Editing a minibinder against a DKNYY family protein

The target is a DKNYY family protein from Bacteroidota, possibly a single domain of it.

Target sequence: MKPLLLFSFCLLILGCHSSDKAQTMNPKHTFEIIKETDSTSFLRWTNGKSTFNSSIPISNHYLDHKTSLQWSNDLYMCLRHPNGSDTWTDLILPFNNNEVRLYENALAYDKVNGIVIYETDSLPYRLAAENMIEKKRQFLGENWKNCSSLFPHYCIDSIHVENKELYIDWVTPNKIDKPNTTEVKKIKLEL

Starting minibinder: MEIEVTSKEELRKKLLEILGDPPERVDKIVNAIFYLKENEGREEVILLYRKDGERRKLYIRVVD

Predicted starting complex, target first:
Amino acid sequence: MKPLLLFSFCLLILGCHSSDKAQTMNPKHTFEIIKETDSTSFLRWTNGKSTFNSSIPISNHYLDHKTSLQWSNDLYMCLRHPNGSDTWTDLILPFNNNEVRLYENALAYDKVNGIVIYETDSLPYRLAAENMIEKKRQFLGENWKNCSSLFPHYCIDSIHVENKELYIDWVTPNKIDKPNTTEVKKIKLEL
Amino acid sequence: MEIEVTSKEELRKKLLEILGDPPERVDKIVNAIFYLKENEGREEVILLYRKDGERRKLYIRVVD
Repeated sequence: MKPLLLFSFCLLILGCHSSDKAQTMNPKHTFEIIKETDSTSFLRWTNGKSTFNSSIPISNHYLDHKTSLQWSNDLYMCLRHPNGSDTWTDLILPFNNNEVRLYENALAYDKVNGIVIYETDSLPYRLAAENMIEKKRQFLGENWKNCSSLFPHYCIDSIHVENKELYIDWVTPNKIDKPNTTEVKKIKLEL
Repeated sequence: MEIEVTSKEELRKKLLEILGDPPERVDKIVNAIFYLKENEGREEVILLYRKDGERRKLYIRVVD
């Protein structure tokens, strides 16, 4: 029946309520992919007051039909491109300049303070926090090397950050015949 | 699950069969495992991965 679709449907698509962030997204926050070459595109985006254009071209690996808006607020719009196999790239689009920032496997945001928690994309793969405004980075988990997994995000059951405080349920893989160990990590970010 | 391998190519073949990941992802995993052996002397790795929404554990030993 279609009445559900007509007047309150934004509450009900499959877990349309499974992400509270979809309810809070401003419909005036939009983006457009503008093809430049067969391999690159520009991004154009707006908060309804100003329009921005990416200052350099971006690889079409990140900008195609799978690229979608994940969240936005007064400061940023976040797009995500799924890369497959439980990996992704986030594109952060600020509402005060033309610089697009890319973050691999972004795991959590302190949206008010402009901080992202992500996994670096070169060996050795590391968990990092970055203040997106000041471009300052803090590597995390150097003393957490006991996780034998090569990719830190697989060692995380849950993660969130608020007011520059990071909370992680960390999973340490023990030997094959032992259960994994779970512990809580709490970190005050110095960014 | 437990596996032993002697080379990158052998590891690549086994991981393609076990993980179901695209070849690009498998290549990153293989390179990281051999990086740990060559640069940190780590010959044993437990790979946590997800398949069908479940976290799983694969024990990998690189032998000479």

All structures here are predicted, and every outcome comes from scoring those models rather than from measurement.

Design 1. The binder gets E to R at position 2 and A to Y at position 32, and predicted affinity is essentially unchanged. The larger Y32, on the second helix, keeps alanine's contact with target L150 and also reaches L123. Meanwhile, binder positions 2 and 59 both let go of target I176, so gains and losses may cancel. The start remains the parent sequence.

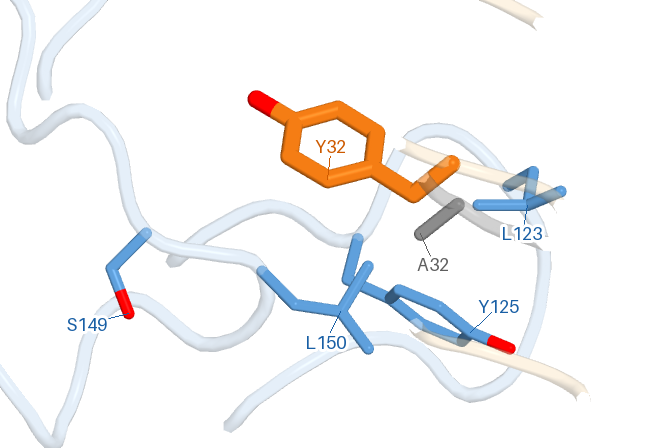
A to Y at position 32 near target L123, Y125 and L150, with the old side chain gray, the new one orange and target residues blue. Throughout, dashed lines are the polar contacts of just the one model drawn; the discussion ignores those that don't recur across predictions.

Design 2. With I to V at position 46, the binder scores level with the parent sequence. Isoleucine on this second strand lies against target P173 and K175, while the shorter valine reaches only P173. The K175 contact seems dispensable, and the edit is not kept.

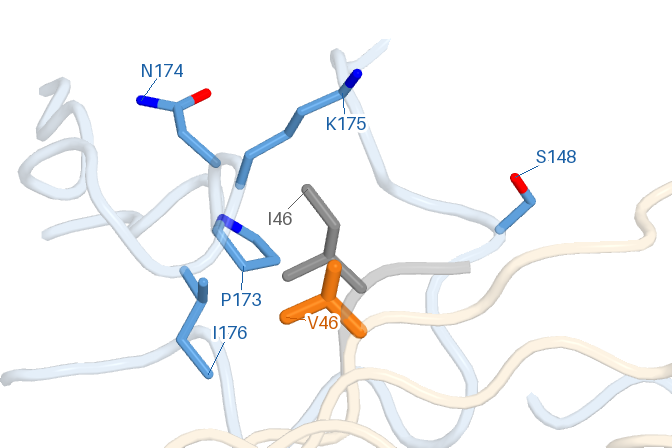
I to V at position 46, with target P173, K175 and I176.

Design 3. R to K at position 25 and R to K at position 55 together leave the score about where it was. On the second helix, R25 rests against target T87, F151 and Y154 and hydrogen bonds to Y154, whereas K25 touches S85 and bonds to T87. On the third strand, K55 loses arginine's salt bridge to target D157 and its contact with V171. Neither arginine looks essential in this pose, but the parent sequence stays.

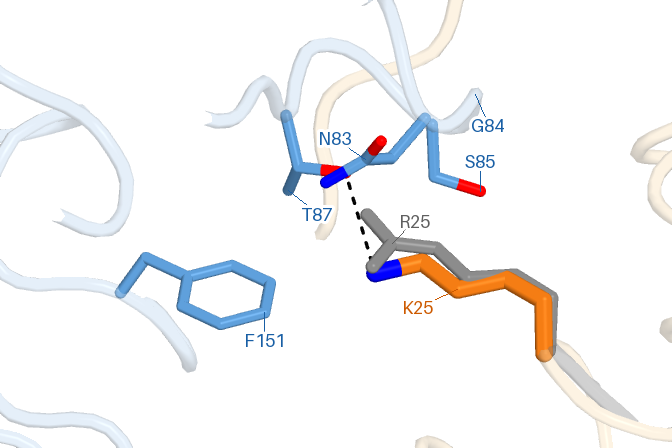
R to K at position 25 near target S85, T87 and F151, with the old binder overlaid on the new pose.

Design 4. The edit is R to E at position 25, and predicted affinity is much higher. The binder shifts as E25 leaves target F151 and Y154, hydrogen bonds to H61 and T87, and settles against N83. Binder E24 also meets target H61, and binder D21 gains contact with G84 and the S85 backbone. A carboxylate is a strong hydrogen bond acceptor, which probably suits this polar pocket better than a positive group, even at the cost of binder R55's salt bridge to target D157. This becomes the parent sequence.

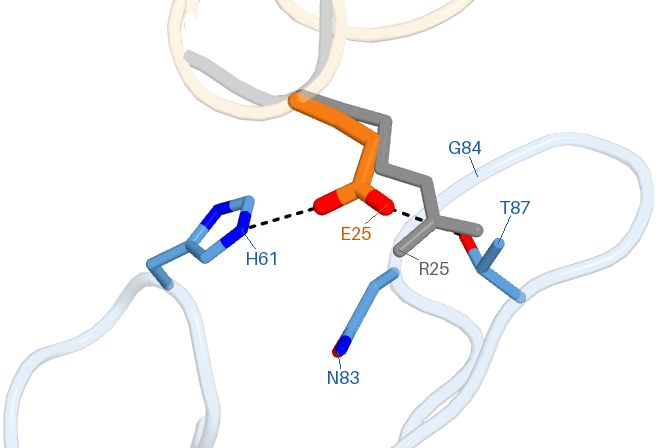
R to E at position 25 among target H61, N83 and T87, with the old binder overlaid on the new pose.

Design 5. Combining V to T at position 45 with L to P at position 48 proves superior by the score. Both sit on the second strand. V45 only grazes target S148, while T45 rests on L150. Proline lacks an amide hydrogen and gives up L48's backbone bond to target Y154, but its ring fits against D86, F151 and Y154. Binder I46 and R55 reach that tyrosine too. Closer packing is a plausible cause, though the credit cannot be divided, and both edits carry forward.

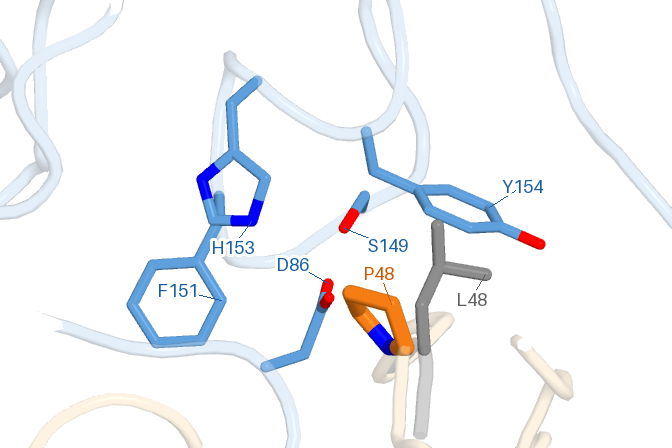
L to P at position 48, with target D86, F151 and Y154.

Design 6. Changing E to N at position 25 puts the binder far below the parent sequence in score. Asparagine is shorter and uncharged, and it merely brushes target H61 and T87, where glutamate makes hydrogen bonds. Binder P48 also slips off target D86 and F151. Polarity alone is apparently not enough here, so E25 stays.

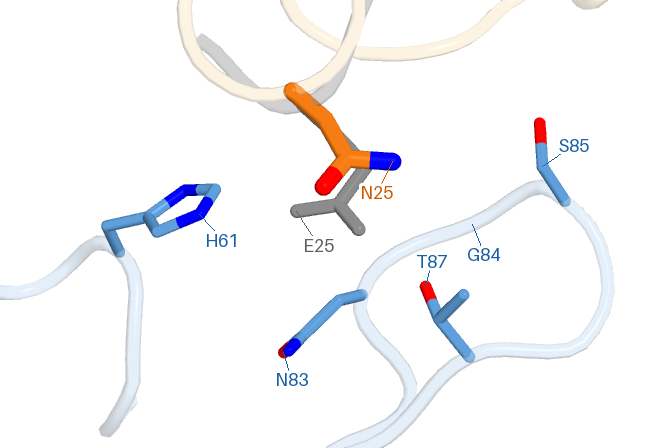
E to N at position 25, with target H61, N83 and T87.

Design 7. This one pairs P to F at position 48 with Y to T at position 49, and predicted affinity is much lower. In the parent sequence, P48 nestles against target D86, F151 and Y154, and Y49 skims S85 and D86. The variant cannot be placed reliably on the target, so there are no new contacts to explain the drop. Both edits are discarded.

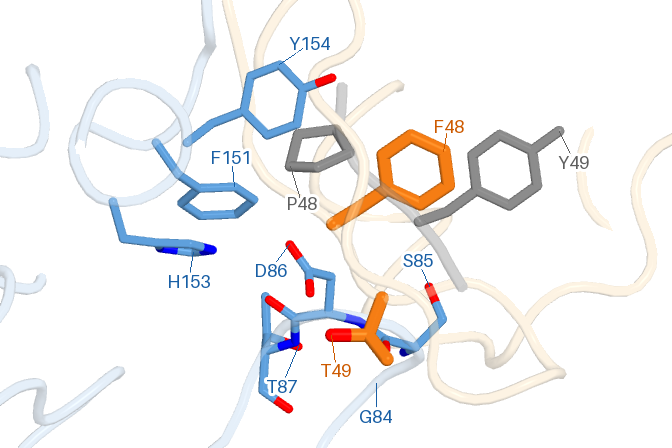
P to F at position 48 and Y to T at position 49, overlaid on the earlier pose near target D86, F151 and Y154.

Design 8. E to N at position 25 returns alongside P to L at position 48, and the result is far inferior by the score. N25 touches target N83 and bonds to the G84 backbone, but lacks the bonds to H61 and T87. L48 retains only target Y154, and binder I46 loses its backbone bond to target S149. Since asparagine alone already causes a large drop, leucine's share is unclear. Neither is kept.

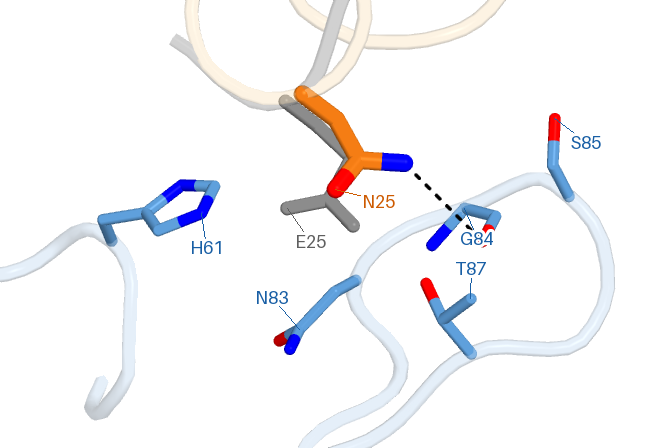
E to N at position 25, beside target H61, N83, G84 and T87.

Design 9. With I to W at position 33 and R to H at position 55, predicted affinity falls sharply. W33, on the second helix, presses on target L150, which isoleucine hardly reaches. However, H55 loses R55's contact with target Y154 and the salt bridge it makes to D86 in the parent sequence, and binder I46 pulls away from target S148 and S149. The missing charge pair or the bulky tryptophan could be responsible, and both edits are dropped.

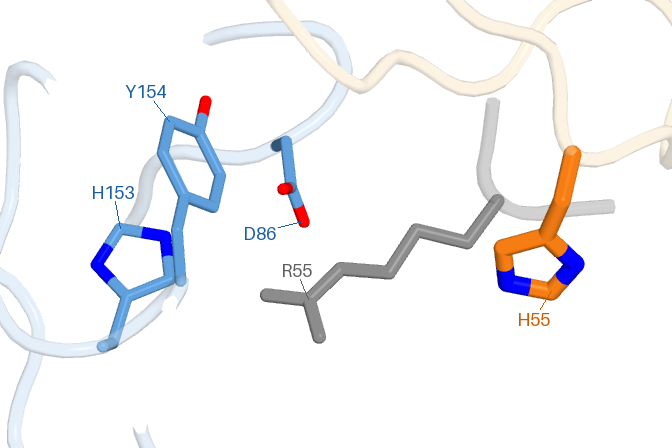
R to H at position 55, with target D86, H153 and Y154.

Design 10. The edits are L to I at position 36 and Y to L at position 59, which together score far below the parent sequence. Position 36, on the second helix, has only a faint contact with target L150 either way. On the third strand, L59 scarcely reaches target I176, where tyrosine makes proper contact. These small differences do not explain such a large loss. The parent sequence stands.

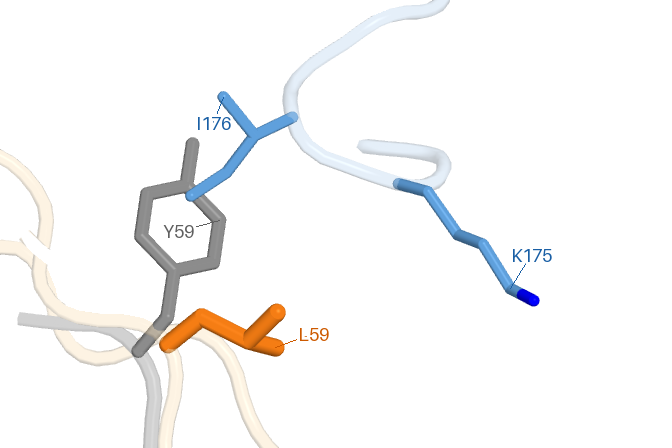
Y to L at position 59, with target K175 and I176.

Design 11. On its own, P to F at position 48 is inferior by the score. F48 touches target Y154 and restores the backbone bond to it, but loses D86 and F151, while binder I46 and K57 come off that tyrosine. Proline's compact ring probably fits better, and it stays. The milder loss than in design 7 suggests that replacing binder Y49 adds to the damage there.

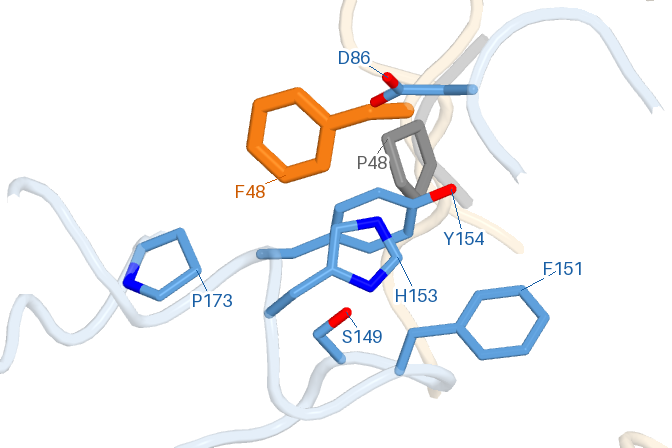
P to F at position 48, with target D86, F151 and Y154.

Design 12. Next come L to V at position 47 and K to A at position 57, and predicted affinity is higher. On the second strand, V47 keeps target L150 but leaves F151, which binder I29 now contacts. On the third, A57 still touches target Y154 without lysine's hydrogen bond to N174. Binder P22 and L36 also gain target N83 and P124, respectively. The smaller side chains may let the surfaces settle together, although neither is tested alone. This is the new parent sequence.

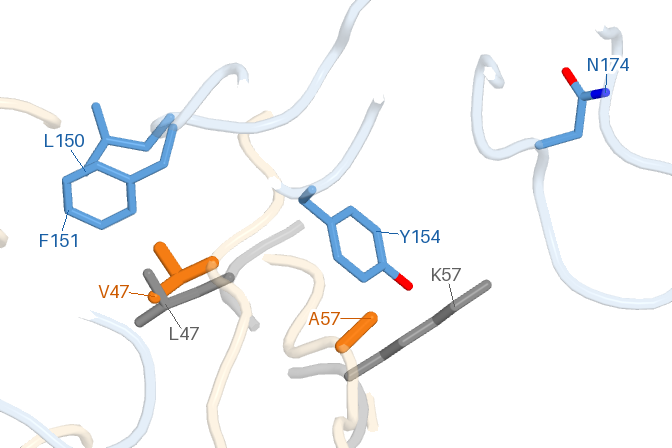
L to V at position 47 and K to A at position 57, with target L150, F151, Y154 and N174.

Design 13. P to Q at position 22 plus P to S at position 48 scores well below the parent sequence, a large loss. In the loop before the second helix, Q22 gives up proline's contact with target N83. S48 hydrogen bonds to target D86 and Y154 but loses F151, and binder R50 detaches from target S85. The new bonds apparently cannot replace the packing or rigidity of the prolines, which both stay.

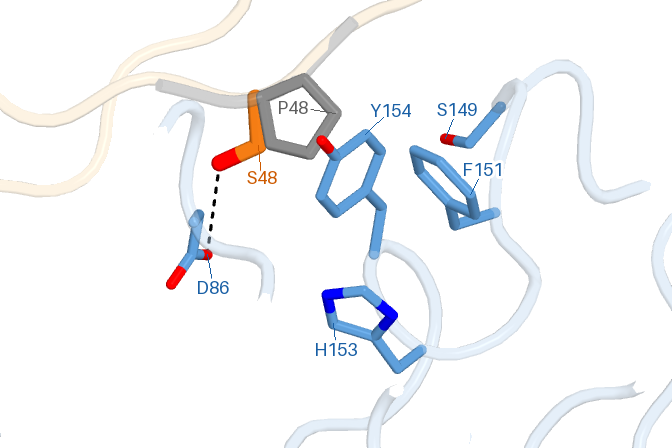
P to S at position 48, with target D86, F151 and Y154.

Design 14. When R to P at position 42 joins T to S at position 45, predicted affinity is lower. The binder's loop residue R42 hydrogen bonds to the backbone of target S148 and S149, which proline cannot do. S45 lacks threonine's methyl group and loses target L150. Either loss could account for the decline, and neither edit is kept.

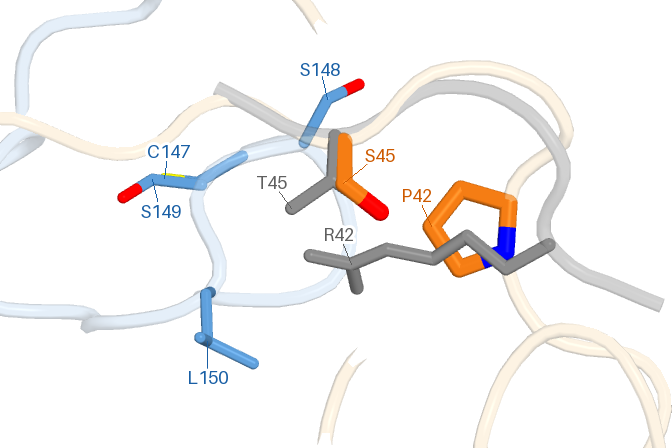
R to P at position 42 and T to S at position 45, with target S148, S149 and L150.

Design 15. A to R at position 32 with I to L at position 33 comes out inferior by the score. A32 sits against target L123, Y125 and L150. R32 trades L123 for F151 and a bond to the T120 backbone, while position 33 stays marginal. Binder P22, L36 and A57 lose their contacts with target N83, P124 and Y154. Charge may suit this hydrophobic patch poorly, though the leucine could also contribute. The parent sequence is unchanged.

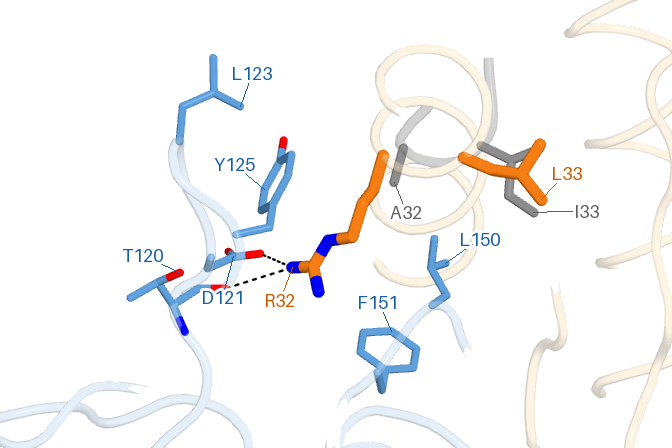
A to R at position 32 and I to L at position 33, with target T120, L123, Y125 and L150.

The best overall is design 12, with a confidently modelled interface and much higher predicted affinity than the start. It carries R to E at position 25, V to T at 45, L to V at 47, L to P at 48 and K to A at 57.

Final sequence: MEIEVTSKEELRKKLLEILGDPPEEVDKIVNAIFYLKENEGREETIVPYRKDGERRALYIRVVD

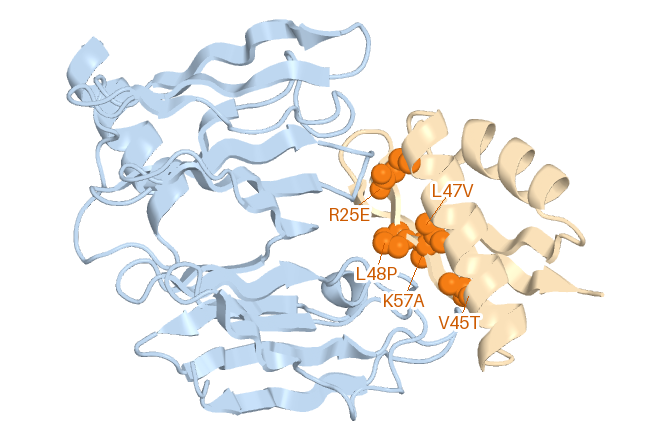
The final complex, with the target pale blue, the binder pale orange and side chains that differ from the start as orange spheres.

For this target, the predictions most clearly favor glutamate at binder position 25, bonding to target H61 and T87, and proline at binder position 48, against target D86, F151 and Y154. They also favor modest, largely nonpolar side chains around target L150 (binder I29, A32, T45 and V47) and Y154 (binder I46 and A57), with I46 pairing its backbone to target S148 and L150. Around that core, the best model uses binder D21 and P22 against the target's N83 to S85 loop, binder R50 and R55 for salt bridges to target D86, and binder R42 for the backbone of target S148 and S149.

The models argue against arginine or asparagine at binder position 25 and phenylalanine at 48. Replacing binder P22, R42, Y49, R55 or Y59 in the shifted pose, or introducing R32 or W33, also looks risky, though that evidence comes only from paired edits.